# Mutating a minibinder against a peptidase A2 domain-containing protein

The target is a peptidase A2 domain-containing protein from the PVC group.

Target sequence: MALIYHYKILPGKKGSKVKTPSIPVCFKGNSNLKMDVIALVDSGADCSVIPKGLAEVLNLDLTGPKQDSFGFGGKIECIESDVSITLRQNHEEHEFKIPILVSSDDSCPIILGRNKFFSKFKITFDGKHEKLILKKHTV

Starting binder sequence: QEDVYWTLFQKLYQKAIRNGDEDAKKEALEFLKLAKKEAKDPKEKKIYEKMLKLFKKQFGIEDQ

Modelled complex:
């Protein structure tokens, strides 16, 4: 049993469209608030990242520690929080909580990073077939 | 009096993401624009503006 996704076309630099290993994810906040979004699965990111506007719509806890992250425009303030996510594909559904950084850059991409996400699955990036495969560990 | 346009946006956007429906994506954005326009709370209005910016990027739609 596995979640199988095809890469998604998203805007790249210079207005180009780029196929990325991005997946639909339901972010679930307080009081049953939820929002489906497209998130990039990024093994190069330590922690998952969402923009502040999304965190506000979900009424997430924004009282956590602040930290700085580096972007191309310089230092970007982030707030540590957490969120529940649901992945549903191919008659499989998995829900779990992950830590996140809430970025003050409202236009930042939504990223699923390594922390508490990559350990849940065996993740295959099949570049030839432009597929992302998440297989839950059965330990 | 409830934010009907935000609710319609969420329903259509969820359908658009799950089915890859490009027309539903565009229609969803029109309801988000209406939610922003009709929001009476300035805080809500700013949140909807941030969401508009986010989803235009996610759909690959440039605001010209």
């Amino acid at each position: 049993m596995a979640l199988i996704y095809h890469y998604k076309i998203l805007p790249g630099k210079k207005g180009s469209k780029v196929k990325t290993p991005s997946i639909p994810v339901c972010f679930k906040g307080n009081s049953n608030l939820k929002m489906d979004v497209i998130a990039l699965v990024d093994s190069g990111a330590d922690c998952s990242v969402i923009p502040k506007g999304l965190a506000e719509v979900l009424n997430l806890d924004l009282t956590g520690p602040k930290q700085d992250s580096f972007g191309f425009g310089g230092k970007i303030e982030c707030i540590e929080s957490d969120v529940s996510i649901t992945l549903r594909q191919n008659h499989e559904e998995h829900e779990f909580k992950i830590p996140i950084l809430v970025s003050s850059d409202d236009s930042c991409p939504i990223i699923l990073g390594r922390n508490k996400f990559f350990s849940k699955f065996k993740i295959t990036f099949d570049g030839k077939h432009e597929k992302l495969i998440l297989k839950k560990h059965t330990v | 009096q409830e934010d009907v346009y935000w609710t319609l946006f969420q329903k259509l956007y969820q359908k658009a993401i799950r089915n890859g429906d490009e027309d539903a994506k565009k229609e969803a954005l029109e309801f988000l624009k209406l939610a922003k326009k009709e929001a009476k709370d300035p805080k809500e209005k700013k949140i909807y503006e941030k969401m508009l910016k986010l989803f235009k990027k996610q759909f690959g739609i440039e605001d010209q």

All structures and outcomes here are computed rather than measured, with each effect judged by how a structure prediction model scores the interface.

## 1. R18Y

Binder R18, in helix 1, forms a salt bridge with target D36. What does R18Y do?

Prediction: The modelled interface improves, making this candidate the baseline. Y18 hydrogen-bonds to target D36 and rests against it and P24, so the ring probably adds packing while preserving a polar link.

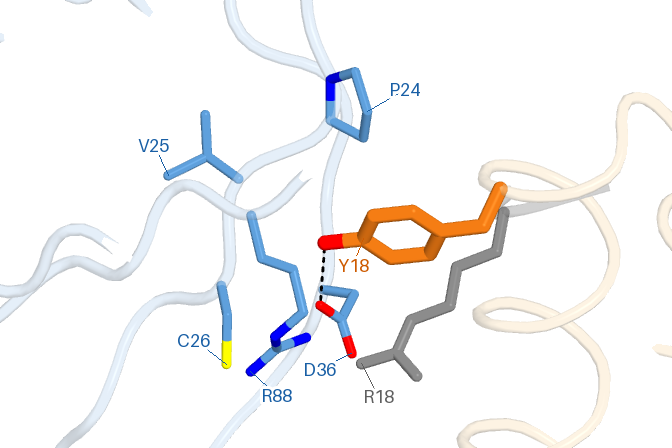
R18Y near target P24, D36 and R88, with the old side chain gray, the new one orange and target residues blue. The close-ups each come from a single predicted structure, whose polar contacts are dashed; the description keeps to bonds found in a majority of the models.

## 2. V4L/L54I

Binder V4 makes no lasting target contact, while binder L54, in helix 3, touches target P51. How does V4L/L54I fare?

Prediction: It is inferior by the score and is dropped. I54 reaches target P51 and L54, but binder M51 loses target G53 and L54. The branched isoleucine may disturb its neighbour, though V4L could also contribute.

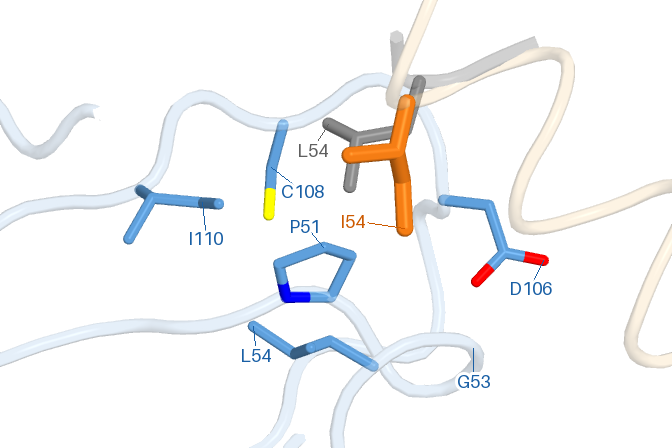
L54I beside target P51, G53 and L54.

## 3. Y18E/L54K

Y18E/L54K puts charges where the binder meets target P24 and D36, and P51, respectively. What follows?

Prediction: The modelled interface deteriorates sharply, and the baseline stays. No reliable binding arrangement emerges. Plausibly, glutamate repels target D36 and lysine suits the nonpolar patch poorly.

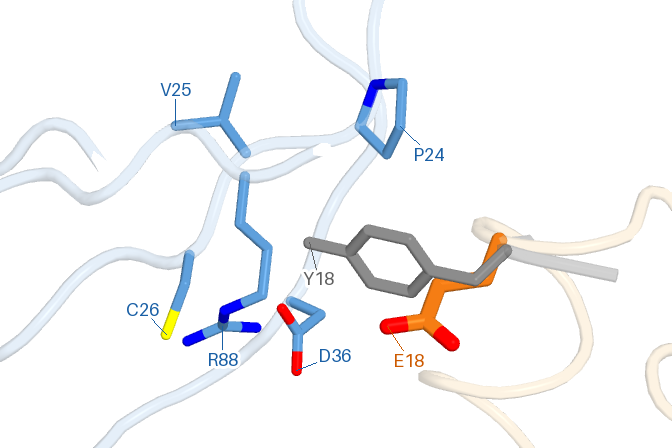
Y18E laid onto the earlier design's pose, near target P24 and D36.

## 4. M51K/L54I/F59W

In helix 3, binder M51 touches target G53, L54 and V57, binder L54 meets target P51, and F59 grazes target P11. What comes of M51K/L54I/F59W?

Prediction: The score hardly moves, so the baseline stands. On the target, K51 contacts M35 and V57, I54 contacts M35 and L54, and W59 reaches L10 and I38. Packing lost by binder W6 and F9 may offset these gains.

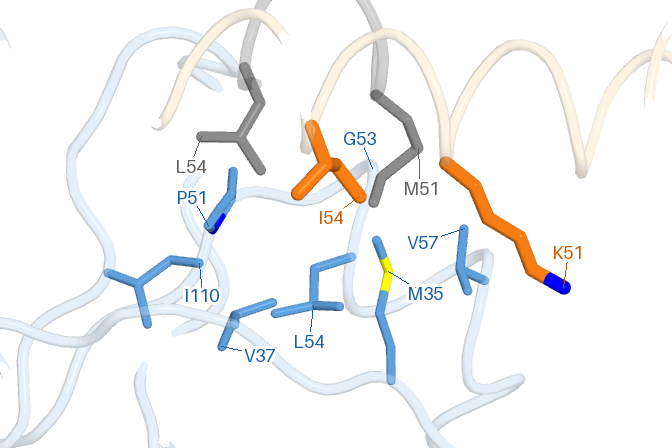
L54I and M51K near target M35, L54 and V57.

## 5. Y13N/I17V

In helix 1, Y13 lies against target M35, D36 and V37, and I17 against target P24 and D36 through I38. What happens when Y13N/I17V shrinks both?

Prediction: The modelled interaction gets stronger, and both mutations are kept. N13 hydrogen-bonds to the target D36 backbone, while V17 retains isoleucine's partners. A compact polar residue may suit this strand better than a bulky ring.

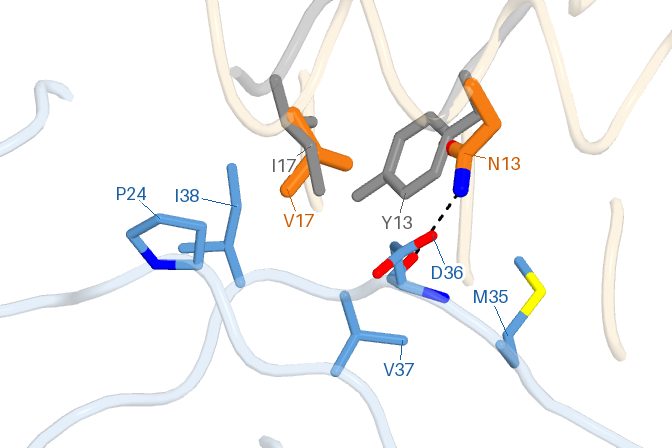
I17V and Y13N beside target P24 and M35 through I38.

## 6. V17I

Binder V17 touches target P24, D36, V37 and I38. Does reverting it with V17I matter?

Prediction: The modelled interface is essentially unchanged, and valine stays. I17 meets the same residues, suggesting that Y13N supplies the previous gain.

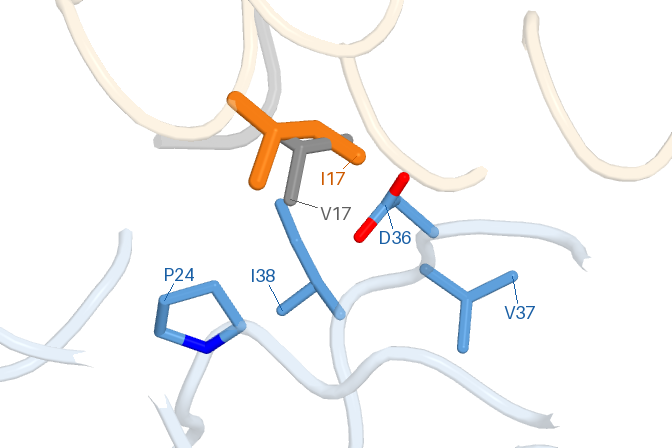
V17I against target P24, D36, V37 and I38.

## 7. Q10R/Q58F/F59L

Binder Q10 and Q58 hydrogen-bond to the target backbone at K34 and I38, respectively. Q58 also touches target V37 and, like F59, I38. What does Q10R/Q58F/F59L bring?

Prediction: The modelled interaction weakens, leaving the baseline in place. R10 merely touches target K34, F58 moves to target P51 and I110, and L59 skims target G12. Losing both backbone bonds is a plausible cause.

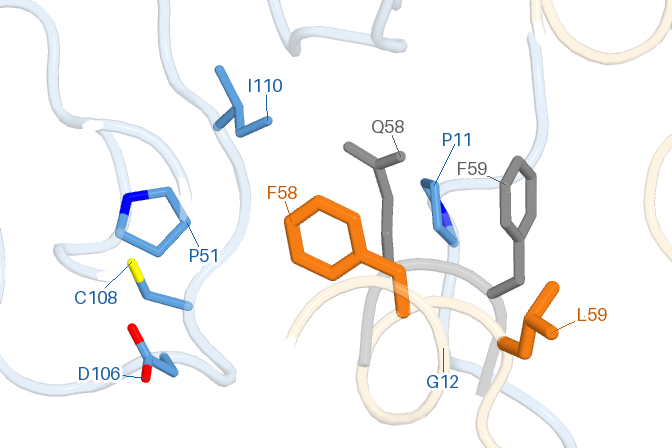
Q58F and F59L near target G12, P51 and I110, with the old binder laid onto the new pose.

## 8. N13V/F59E

Binder N13 bonds to the target D36 backbone, and F59 leans on target I38. How does N13V/F59E compare?

Prediction: It is far inferior by the score and is discarded. V13 touches target D36 without the hydrogen bond, and E59 finds no stable partner. Either loss could be responsible.

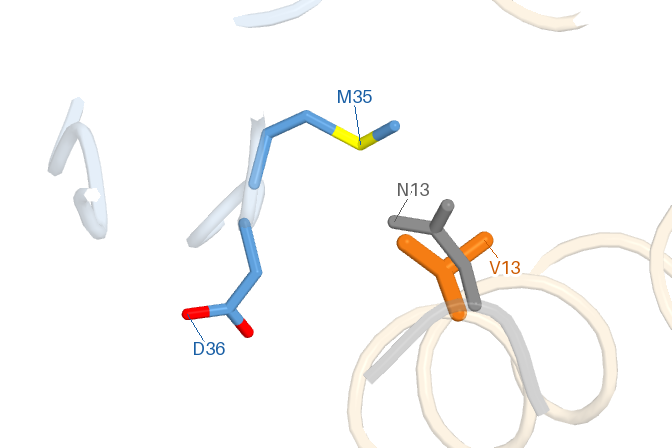
N13V beside target M35 and D36.

## 9. M51K/L54I/K57V

Binder M51 contacts target M35 and V57, binder L54 target P51 and I110, and K57 target S107. What is the effect of M51K/L54I/K57V?

Prediction: The modelled interface improves, and all three join the baseline. K51 meets target V57, I54 target M35 and L54, and the new valine target S107. Binder K53 gains a hydrogen bond to S107 as well. Helix 3 may sit better, though no single mutation can be credited.

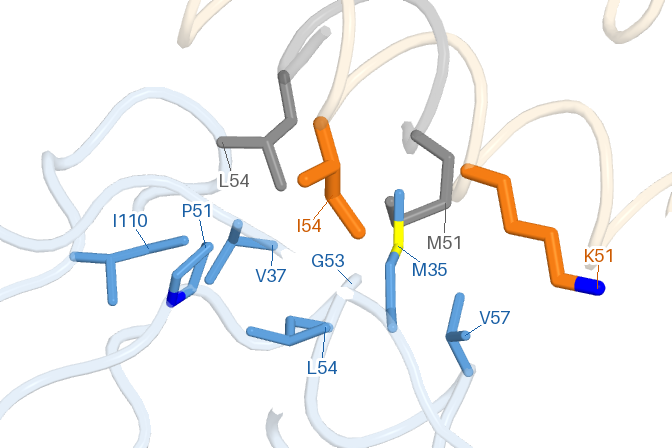
L54I and M51K among target M35, P51, L54 and V57.

## 10. N13H/Y18F/F59L

Binder N13 and Y18 hydrogen-bond to target D36, Y18 also meets target P24, and F59 touches target I38. Where does N13H/Y18F/F59L lead?

Prediction: The modelled interaction gets much weaker, so nothing is kept. The binder shifts, with F18 against target K8, H13 only brushing target I38 and L59 grazing target P11. Removing both bonds to D36 probably loosens helix 1.

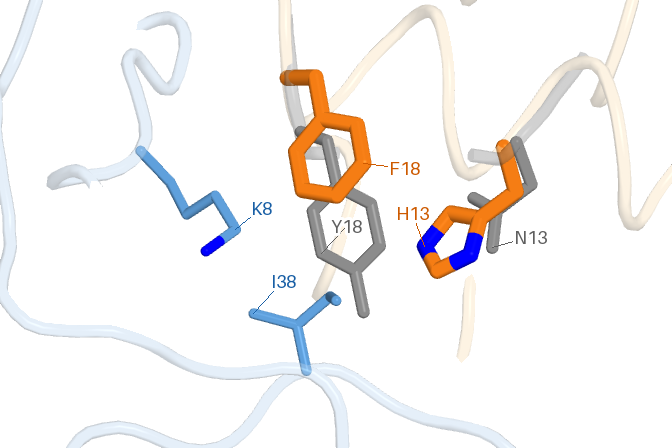
Y18F and N13H near target K8 and I38, with the old binder laid onto the new pose.

## 11. Y18F/F59Y

Y18F/F59Y removes a hydroxyl from the binder ring on target P24 and D36 and adds one to the ring on target I38. What changes?

Prediction: The candidate scores about level with the baseline, which remains. F18 contacts target P24 and R88, and Y59 keeps target I38. The Y18 hydroxyl appears dispensable here, where binder N13 is retained.

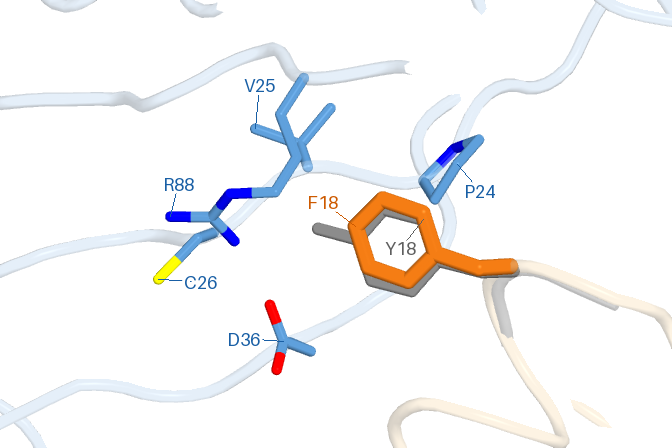
Y18F near target P24, D36 and R88.

## 12. F9R/Y18H/K53Y

Binder F9 grazes target M35, Y18 engages target P24 and D36, and K53 hydrogen-bonds to target S107. How does F9R/Y18H/K53Y do?

Prediction: A large deterioration of the modelled interface rules it out. R9 has no persistent contact, and Y53 trades its bond for contact with target D106. H18 keeps target P24 and the D36 bond, adding a backbone bond to target K8. Binder Q14 loses its own bond to D36, but the contacts do not single out a cause.

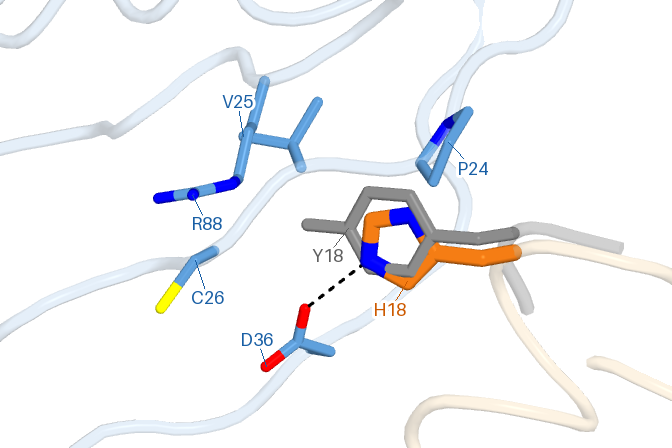
Y18H near target P24 and D36.

## 13. Q58Y

Binder Q58 rests on target I38 and hydrogen-bonds to its backbone. What does Q58Y do alone?

Prediction: By the score it is far inferior, and glutamine stays. Y58 still bonds to that backbone, touches target P11, V37 and I110, and makes a backbone-to-backbone bond with target G12. However, the binder shifts, and its I47 and K50 lose packing against the target helix. The ring probably fits only at the expense of contacts elsewhere.

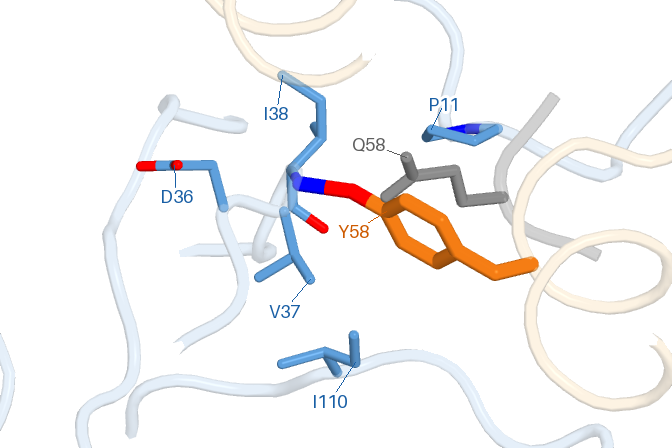
Q58Y among target P11, V37, I38 and I110.

## 14. Q14K/L29I/F59W

Binder Q14 hydrogen-bonds to target D36, L29 in helix 2 has no regular target partner, and F59 touches target I38. What results from Q14K/L29I/F59W?

Prediction: This candidate is superior by the score and becomes the baseline. K14 lies against target D36, W59 spans target L10 and I38, and I29 stays uninvolved. Binder F55 gains target M35 and V37. Broader aromatic packing and a positive charge near aspartate may both help.

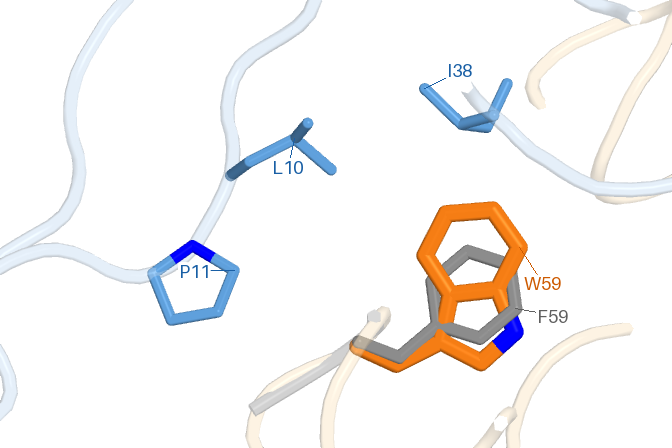
F59W beside target L10, P11 and I38.

## 15. K14Y/I54F/V57A

Binder K14, I54 and V57 touch target D36, L54 and S107, respectively. How does the interface respond to K14Y/I54F/V57A?

Prediction: The modelled interaction weakens greatly, and the baseline holds. F54 spreads over target V37, P51, G53 and L54, while Y14 and A57 only skim target D36 and P11. Binder W59 loses target L10, perhaps because phenylalanine crowds helix 3.

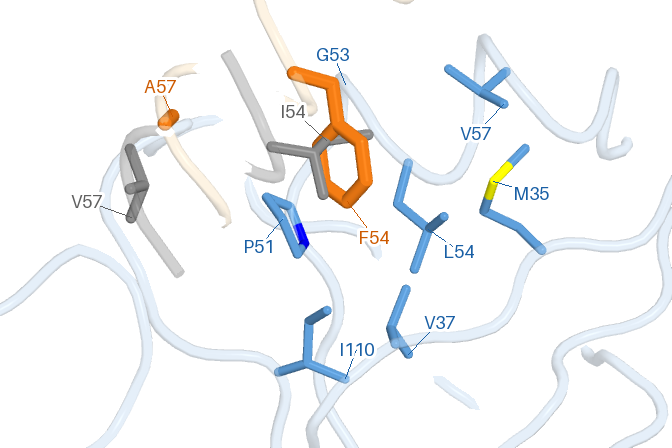
I54F and V57A with target V37, P51, G53 and L54.

## 16. K51Q

Binder K51 lies across target M35 and V57. What if K51Q removes its charge?

Prediction: The modelled interface deteriorates, so lysine remains. Q51 keeps target V57 and bonds to the target G53 backbone, but both it and binder F55 lose target M35. Lysine's longer hydrocarbon stem may cover this nonpolar patch better.

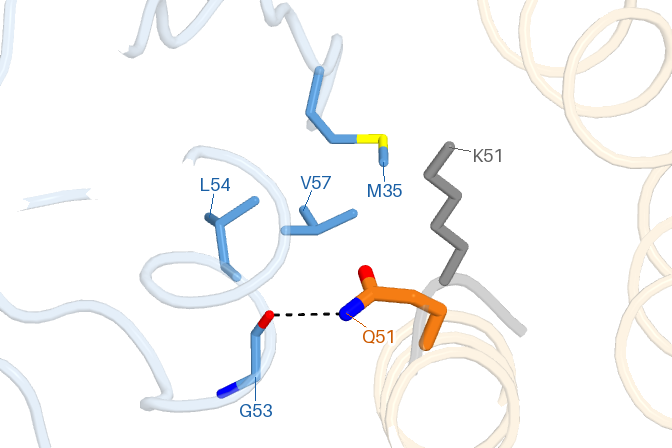
K51Q near target M35, G53 and V57.

## 17. K53Q

Binder K53 now only brushes target loop residues D106 and S107. What does K53Q change?

Prediction: The score is much the same, and the mutation is not adopted. Q53 makes no sustained contact, suggesting that this position contributes little here.

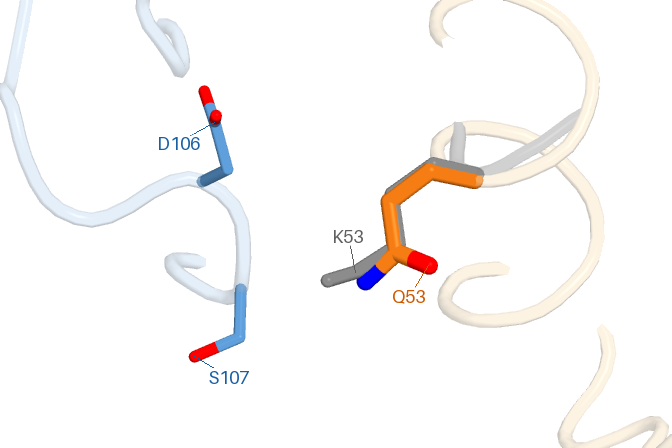
K53Q beside target D106 and S107.

## 18. V17M/K50P/G60L

Binder V17 touches target P24, D36 and V37, K50 forms a salt bridge with target E56, and loop residue G60 grazes target P11. How does V17M/K50P/G60L turn out?

Prediction: The modelled interaction becomes far weaker, and the candidate is dropped. M17 adds target I38, P50 meets target G53 and V57, and L60 meets target P11 and K17. The E56 salt bridge disappears, as does binder Y18's hold on target D36. Proline may also distort helix 3.

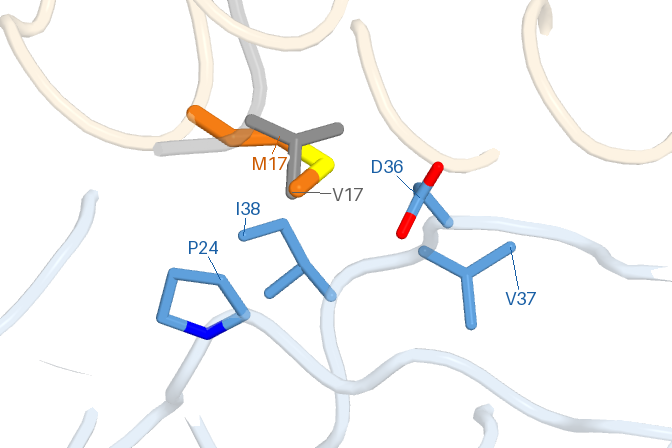
V17M against target P24, D36, V37 and I38.

## 19. V17I/I47M/W59F

Binder V17 sits on target P24, D36 and V37, I47 in helix 3 skims target E56 and V57, and W59 covers target L10 and I38. What does V17I/I47M/W59F yield?

Prediction: The modelled interface deteriorates steeply, and the baseline is retained. I17 adds target I38 and M47 contacts target V57, but F59 loses target L10 and binder F55 loses target M35 and V37. Since V17I is neutral in candidate 6, the other two mutations are likelier causes.

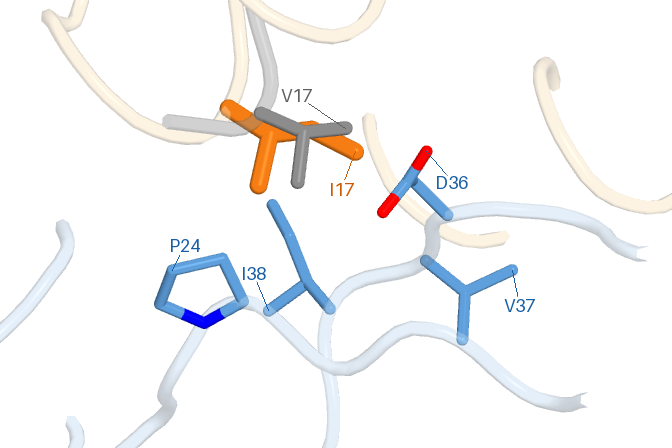
V17I near target P24, D36, V37 and I38.

## What does this target want from a binder?

The best design is candidate 14, far superior to the start by the score and with a confidently predicted interface. It carries Y13N/Q14K/I17V/R18Y/L29I/M51K/L54I/K57V/F59W.

Final binder sequence: QEDVYWTLFQKLNKKAVYNGDEDAKKEAIEFLKLAKKEAKDPKEKKIYEKKLKIFKVQWGIEDQ

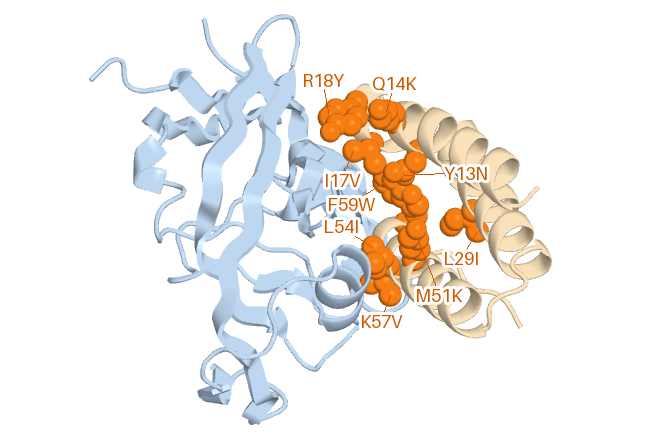
The final complex, with the target pale blue, the binder pale orange and side chains that differ from the start as orange spheres.

In binder helix 1, the predictions favor a cluster around target D36 and P24: a small polar N13 bonding to the backbone, K14 near the acidic side chain, valine or isoleucine at 17, and tyrosine or possibly phenylalanine at 18.

In helix 3, they favor K50 paired with target E56, and a long K51 with nonpolar I54 and F55 covering target M35, V37, L54 and V57. Binder V57 rests on target S107, a slender Q58 bonds to the target I38 backbone, and a broad W59 spans target L10 and I38.

The clearest mutations to avoid are Q58Y and K51Q, each unfavorable alone. Evidence from combinations also argues against acidic residues at binder positions 18 and 59, valine or histidine at 13, lysine or phenylalanine at 54, and proline at 50. Extra contacts at one position appear to be worth little when they displace the rest of the interface.